The surface this binder covers is a largely helical face of a hemerythrin family protein from Undibacterium. Leucines and aromatic rings lie among glutamates, lysines and arginines there, so a partner meets both oily and charged ground.

The target sequence is MSVHDSMIDEDHKTLIGMVNELHDAADLGQDYITLSNILHRLATYTQEHFQREEDLMKSIAYPRFKAHKEQHKKLLERVTDLQKELNRARELVAIETAELLRFWLTSHILLSDKHLAETLHGTLVMSKTEQLPTTD

The starting binder, a helical minibinder of 86 residues, is SGDEEAEIARNVKEFDELINEMSDQIPPDMIAYLKRKFRIAMELQGIPLMKTIIWVIQQYEDSPERRRLLAFLRRVLAMLERKEAQ

Co-folded model of the target and the binder:
């Protein structure tokens, strides 16, 4: 396991754990202050995770870097806006909104980061072999 | 009220039709999830939930289907914001 794969794997575990914590708090009917605090921690960690991903993408000249970075920026903006909205929303609306964001974030992590990991695997394989048709 | 229920049903039907047009861009489980969340947003007049539905749709690539869906959602959001102001 490479060092960068281990770091990304730990980020995924931490993000999934925070997403599960948010979902559990919503299911338990925790008040919006509790949900807002968990959401804040999730937003902070997501920004740190995105920074590590962007650094990795630069290091390998990832073809989708610009699009991926823009997607990261938009997610962070939405989370920030949601934090402001949750302070003013009724509890039930706040819970339903946090669940939608959790669902999208989980899907984003699983699908988008998987594509990055597959690109990294392809890059490592190509650097170890000459670029030839796919025969062993 | 009956008028309010009919309005919700019309908007839910239009949302369902418009988001189905994006079925080759949005995974089926996300489509089903968004349909449920849209109905909830209409029933609760949940402006933050509606804004987040719009945000999710904006993450997919631009297309005529996406533009039609977003135009509809922005009209619904404006309606909800007017009701909140009253």
């Amino acid at each position: 396991m490479s060092v960068h794969d281990s770091m990304i794997d730990e980020d995924h575990k931490t993000l999934i754990g925070m997403v599960n914590e948010l979902h559990d708090a919503a299911d338990l009917g925790q008040d919006y202050i509790t949900l807002s605090n968990i959401l804040h921690r999730l937003a902070t960690y997501t920004q740190e995770h995105f920074q590590r991903e962007e650094d990795l993408m630069k290091s390998i000249a990832y073809p989708r870097f610009k699009a991926h970075k823009e997607q990261h920026k938009k997610l962070l903006e939405r989370v920030t806006d949601l934090q402001k909205e949750l302070n003013r929303a009724r509890e039930l609306v706040a819970i339903e909104t946090a669940e939608l964001l959790r669902f999208w974030l989980t899907s984003h992590i699983l699908l988008s980061d998987k594509h990055l990991a597959e690109t990294l695997h392809g890059t490592l394989v190509m650097s170890k072999t000459e670029q030839l048709p796919t025969t062993d | 009220s009956g008028d309010e229920e009919a309005e919700i049903a019309r908007n839910v039907k239009e949302f369902d039709e418009l988001i189905n047009e994006m079925s080759d861009q949005i995974p089926p489980d996300m489509i089903a999830y968004l349909k449920r969340k849209f109905r909830i947003a209409m029933e609760l007049q949940g402006i933050p939930l509606m804004k987040t539905i719009i945000w999710v749709i904006q993450q997919y690539e631009d297309s005529p289907e996406r533009r039609r869906l977003l135009a509809f959602l922005r009209r619904v959001l404006a309606m909800l914001e007017r009701k909140e102001a009253q």

Every structure and binding effect described here is inferred by computation, not observed in an experiment. Each new design is made from the working design, the best one so far, and compared with it. At the outset that is the starting binder, which the model cannot place on the target with confidence.

The first design changes Q to G at position 59, in the binder's third helix. According to the prediction, this variant binds the target worse than the working design. Neither has a reliable placement, so there are no contacts to explain the difference. Glycine does tend to destabilize helices, which may contribute. The binder keeps Q59.

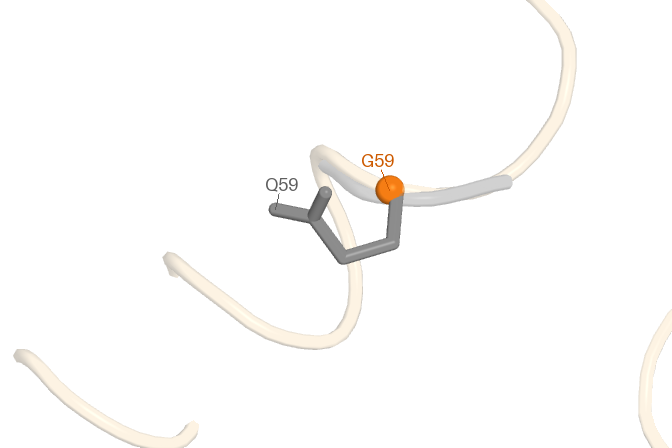
Q to G at position 59, with the old binder laid onto the new pose, the old side chain in gray and the new in orange; target residues, blue in these close-ups, are too distant to be drawn here. Each close-up shows one of several predicted models, with close polar atoms joined by dashes; the text counts only contacts that most of the models share.

The next design combines K to E at position 51 with I to V at position 53, both in the third helix. It shows poorer predicted binding. One mutation reverses a charge and the other shortens a hydrophobic side chain, but the binder's position remains uncertain and their effects cannot be separated. Neither is kept.

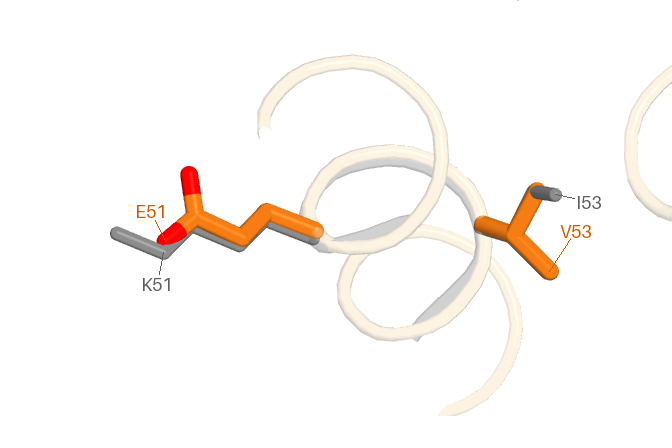
K to E at position 51 and I to V at position 53, with the old binder laid onto the new pose and no target residue near enough to draw.

If the binder is changed from W to F at position 55, also in the third helix, it is expected to bind the target far more strongly. A well-defined complex now appears, with F55 nestled against the target's K74, L75, R78 and W104. Leucine and tryptophan offer an oily surface, as do the long carbon stems of lysine and arginine. A phenyl ring suits such surroundings, and the larger double ring of tryptophan may simply not fit. This becomes the working design.

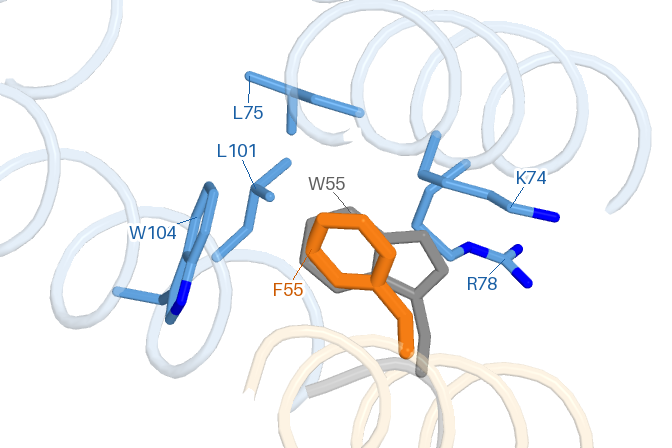
W to F at position 55, with target residues K74, L75, R78, L101 and W104.

Changing F to E at position 55 gives a variant that, according to the prediction, binds worse than the working design. The glutamate still touches the target's K74 and W104 but no longer L75 or R78. Elsewhere, the binder's K51 loses its salt bridge to target E85 and sits near the like-charged R78, while binder Y33 and T52 lose contact with target F103 and T97, respectively. A few new contacts form, apparently without compensating. Despite the positive charges nearby, this site seems to prefer a hydrophobic ring to an acid, and F55 stays.

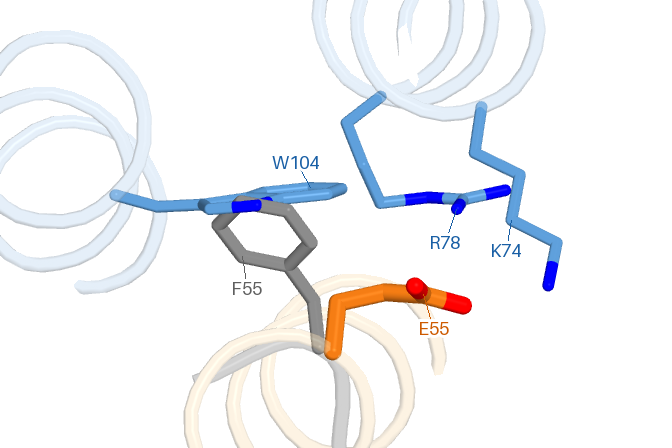
F to E at position 55, with the old binder laid onto the new pose and target residues K74, R78 and W104 drawn.

The variant with I to Q at position 53 shows much poorer predicted binding. The isoleucine only grazes the target's L100, yet with glutamine the model can no longer settle on a placement. So slight a contact does not account for the loss. One possibility is that I53 supports the binder's own hydrophobic core, where a polar amide would be unwelcome. I53 is retained.

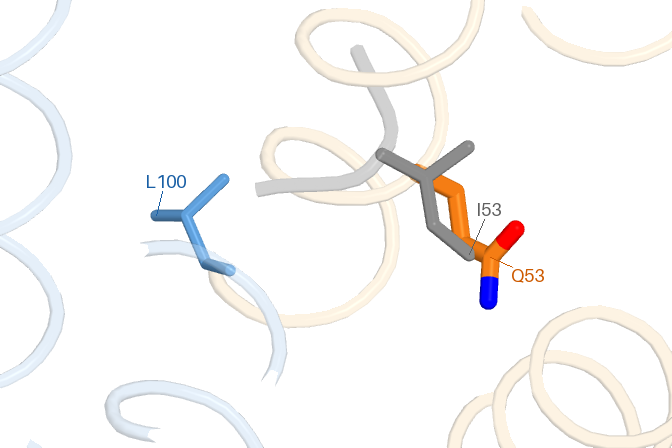
I to Q at position 53, beside target residue L100.

If the working design is changed from K to Q at position 51, it is expected to bind far less strongly. The lysine forms a salt bridge with the target's E85, whereas the glutamine variant has no dependable pose. Glutamine can make hydrogen bonds but carries no charge, so the result suggests that the ion pair helps hold the third helix in place. The mutation is dropped.

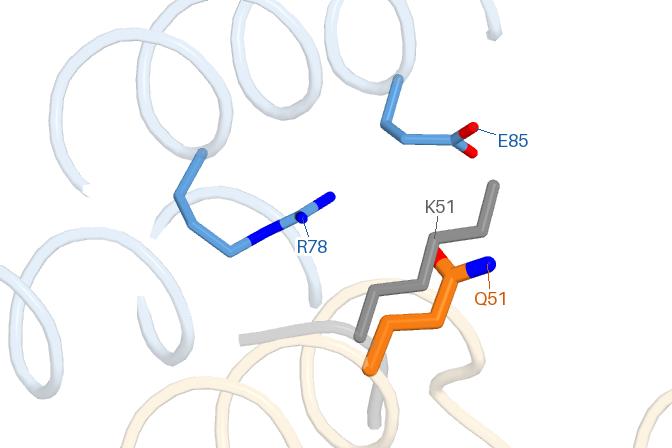
K to Q at position 51, with target residues R78 and E85.

Another design puts K to W at position 51, and the prediction is that it binds worse than the working design. The bridge to target E85 is gone, but the tryptophan lies against target R78 and a defined complex survives. Among other shifts, binder F55 gains contact with target L101 and binder E84 pairs with target R88, while the binder's K37 and L49 both lose contact with target L100. A large ring may partly make up for the missing charge in a way that glutamine cannot. K51 remains.

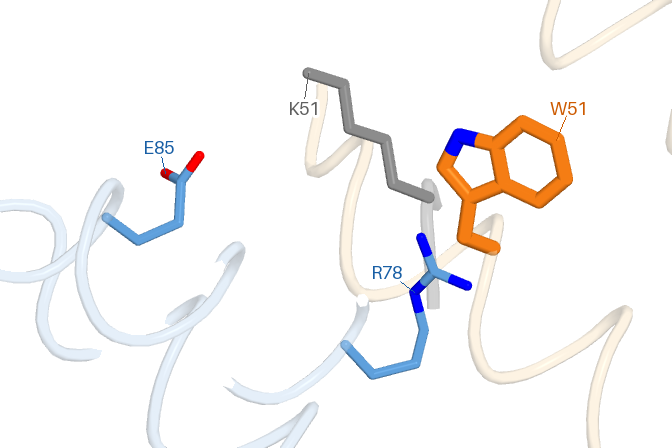
K to W at position 51, with target residues R78 and E85.

The variant with L to Y at position 49, early in the third helix, shows much poorer predicted binding. The leucine rests against the target's E96 and L100, and its backbone makes a hydrogen bond to target T97. With tyrosine, the binder's placement becomes uncertain. A backbone hydrogen bond requires the helix to come close to the target, and a long, rigid ring could prevent that approach. L49 is kept.

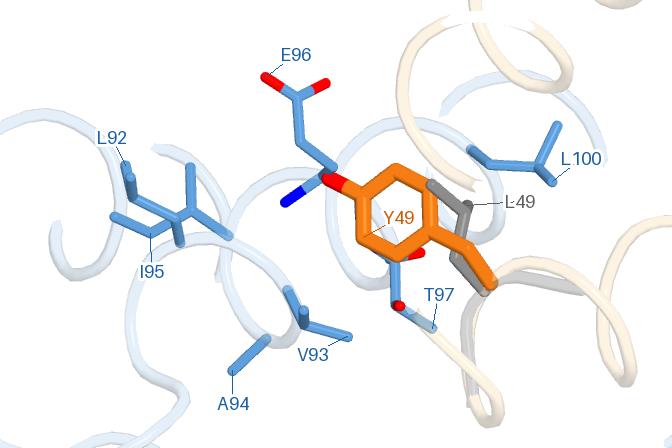
L to Y at position 49, with the variant laid onto the earlier design's pose near target residues V93, E96, T97 and L100.

If the binder is changed from K to H at position 37, in its second helix, it is expected to bind about as strongly as before. The lysine forms salt bridges with the target's E96 and E99 and touches L100. Histidine keeps the L100 contact and lies against E96, making hydrogen bonds to that residue's side chain and backbone. The binder's neighboring R36 picks up a salt bridge to E96, while its Y33 loses a hydrogen bond to the backbone of target E99. The exchange seems roughly even, and with no clear gain the working design keeps K37.

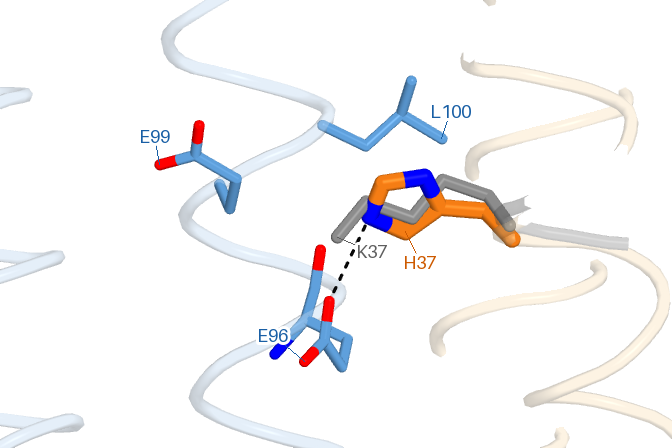
K to H at position 37, with target residues E96, E99 and L100.

The following design pairs Y to W at position 33, in the second helix, with L to F at position 49. According to the prediction, it binds far worse than the working design. Binder Y33 had touched the target's E99, L100 and F103 and hydrogen bonded to the E99 backbone, with binder L49 beside E96, T97 and L100. Both replacements add bulk around target L100, and the variant cannot be positioned reliably. The outcome echoes that of tyrosine at 49, but either mutation could be responsible. Both are discarded.

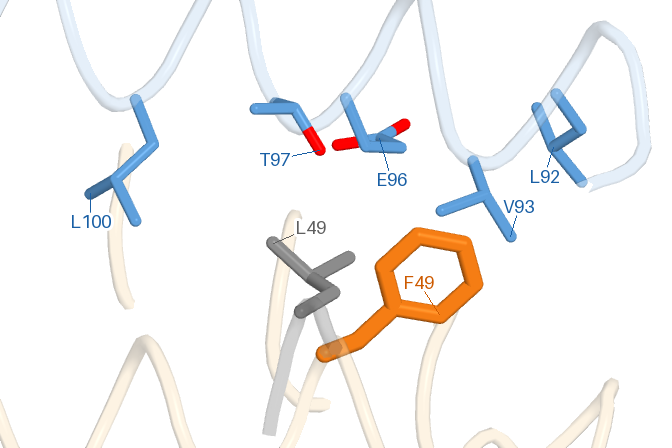
L to F at position 49, with target residues L92, V93, E96, T97 and L100.

The variant with K to R at position 51 shows better predicted binding. Arginine preserves the salt bridge to the target's E85 and also lies closely against that residue. Its broad, flat guanidinium group plausibly supplies both the charge that glutamine and tryptophan lack and more contact surface than lysine. The working design now carries R51 along with F55.

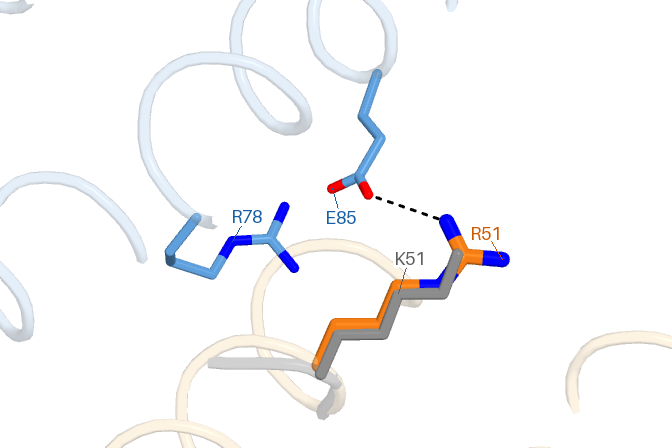
K to R at position 51, with target residues R78 and E85.

If this binder receives both P to T at position 48 and R to K at position 51, it is expected to bind far less strongly. The proline, near the start of the third helix, sits against the target's E85 and V93, and the double mutant has no trustworthy placement. Returning to lysine gives up the last gain, but the previous working design had a defined pose with K51 and differs from this variant only at 48. That points to the threonine as the reason the pose is lost. Proline may both shape the start of the helix and provide a compact nonpolar contact. P48 and R51 stay.

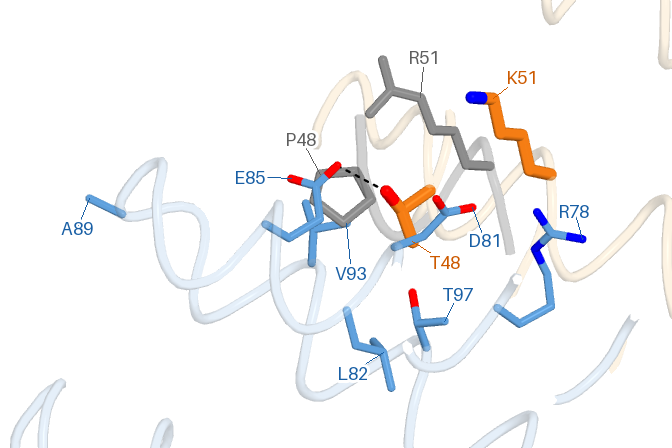
P to T at position 48 and R to K at position 51, with target residues including R78, E85 and V93.

With T to S at position 52, the prediction is for far weaker binding than the working design. The threonine, in the third helix, fits against the target's T97 and L100. Serine keeps the hydroxyl and lacks only a methyl group, yet the model loses confidence in the complex. That methyl probably fills a small hydrophobic space between the two proteins. T52 is retained.

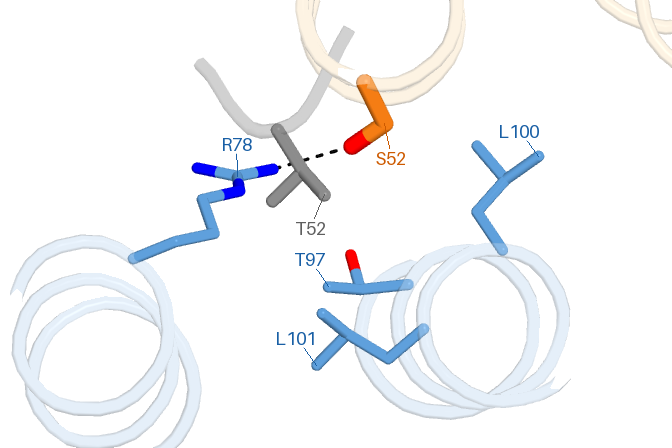
T to S at position 52, with target residues R78, T97, L100 and L101.

A design combining D to F at position 29, in the second helix, with P to S at position 48 shows much poorer predicted binding. Binder D29 only brushes the target's F103, while P48 contacts target E85 and V93. No convincing pose remains to show whether the new ring could reach F103. The loss is consistent with a need for proline at 48, although the phenylalanine may contribute too. Neither mutation is carried forward.

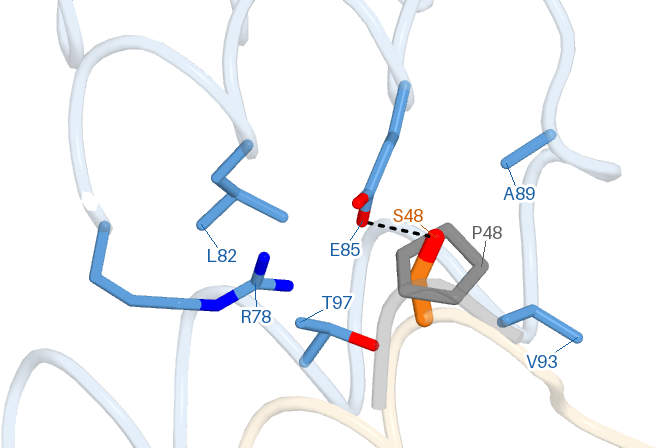
P to S at position 48, with target residues including L82, E85, V93 and T97.

If the binder is changed from V to I at position 56, it is expected to bind less strongly. Both side chains reach from the third helix to the target's L100 and W104, and the variant even gains a hydrogen bond from binder T52 to target R78. These contacts do not explain the decline, though valine may already fill the available space. V56 stays.

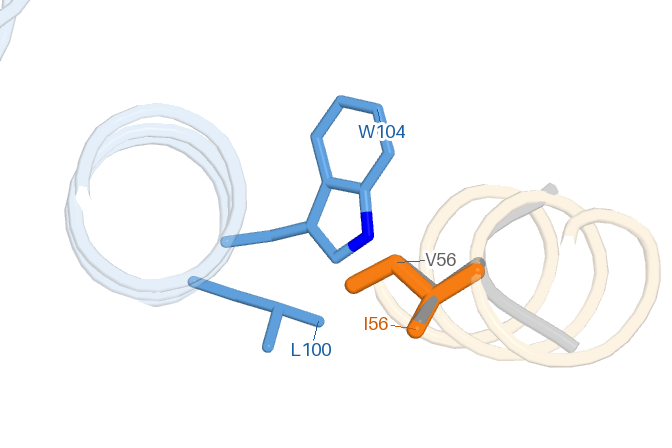
V to I at position 56, with target residues L100 and W104.

The next design joins Y to S at position 33 with Q to S at position 58. According to the prediction, it binds better than the working design. S33 still touches the target's F103 but gives up the tyrosine's contact with L100 and its hydrogen bond to the E99 backbone. Position 58, in the third helix, only skims target K74 with either side chain.

Along the binder's second helix, D29 now rests against target F103, L34 against L100 and K37 against E99. In exchange, binder L44 loses its backbone hydrogen bond to target R90, and binder L49 its contact with target L100. A smaller residue at 33 may let the second helix settle closer, but neither mutation is tested alone, so the credit belongs to the pair. Both are kept.

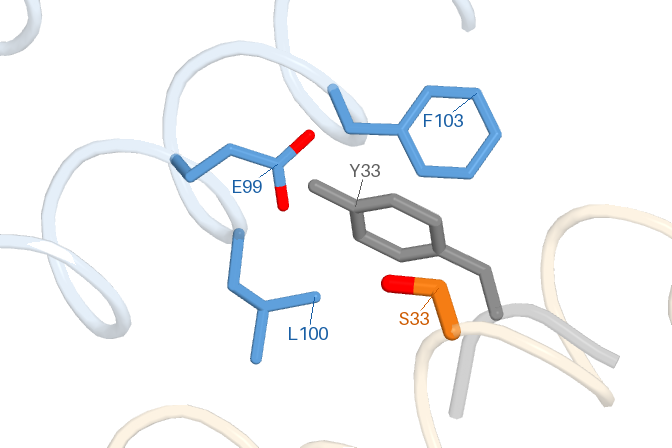
Y to S at position 33, with target residues E99, L100 and F103.

This design is the best overall, with a confidently modelled interface and far stronger predicted binding than the starting binder. It carries Y to S at position 33, K to R at position 51, W to F at position 55 and Q to S at position 58.

Its sequence is SGDEEAEIARNVKEFDELINEMSDQIPPDMIASLKRKFRIAMELQGIPLMRTIIFVISQYEDSPERRRLLAFLRRVLAMLERKEAQ

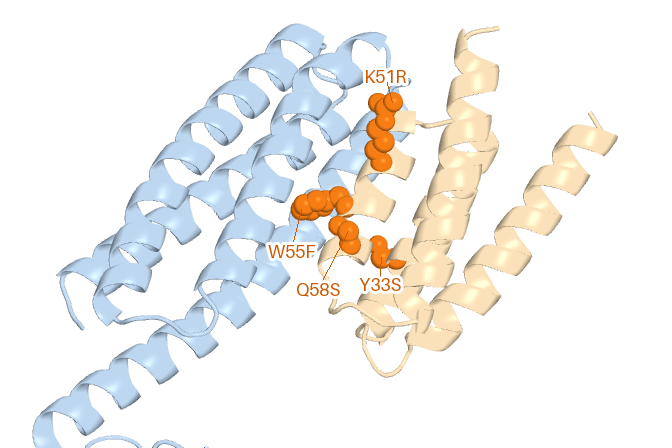
The final complex, with the target in pale blue, the binder in pale orange and the side chains that differ from the start as orange spheres.

Against this target, the predictions favor a binder that lays two helices over the hydrophobic patch around L100, F103 and W104, with closely fitted side chains. On the binder's third helix, they favor phenylalanine at 55 against the target's K74, L75, R78 and W104, valine at 56 against L100 and W104, and threonine at 52 against T97 and L100. Proline at 48 and leucine at 49 seat the start of that helix near target V93 and T97, and isoleucine at 53 is preferred to glutamine despite its minimal contact. On the second helix, binder M30 and L34 cover more of the patch, although no design varies them, and serine at 33 is favored in combination with serine at 58.

Around the patch, the predictions favor partners for the target's glutamates: a positive charge at binder position 51 facing E85, preferably arginine, and either lysine or histidine at 37 facing E96. They argue against removing the charge at 51, placing tryptophan or glutamate at 55, putting an aromatic ring at 49 or replacing the proline at 48. Even one carbon fewer at 52, or one more at 56, weakens the modelled binding.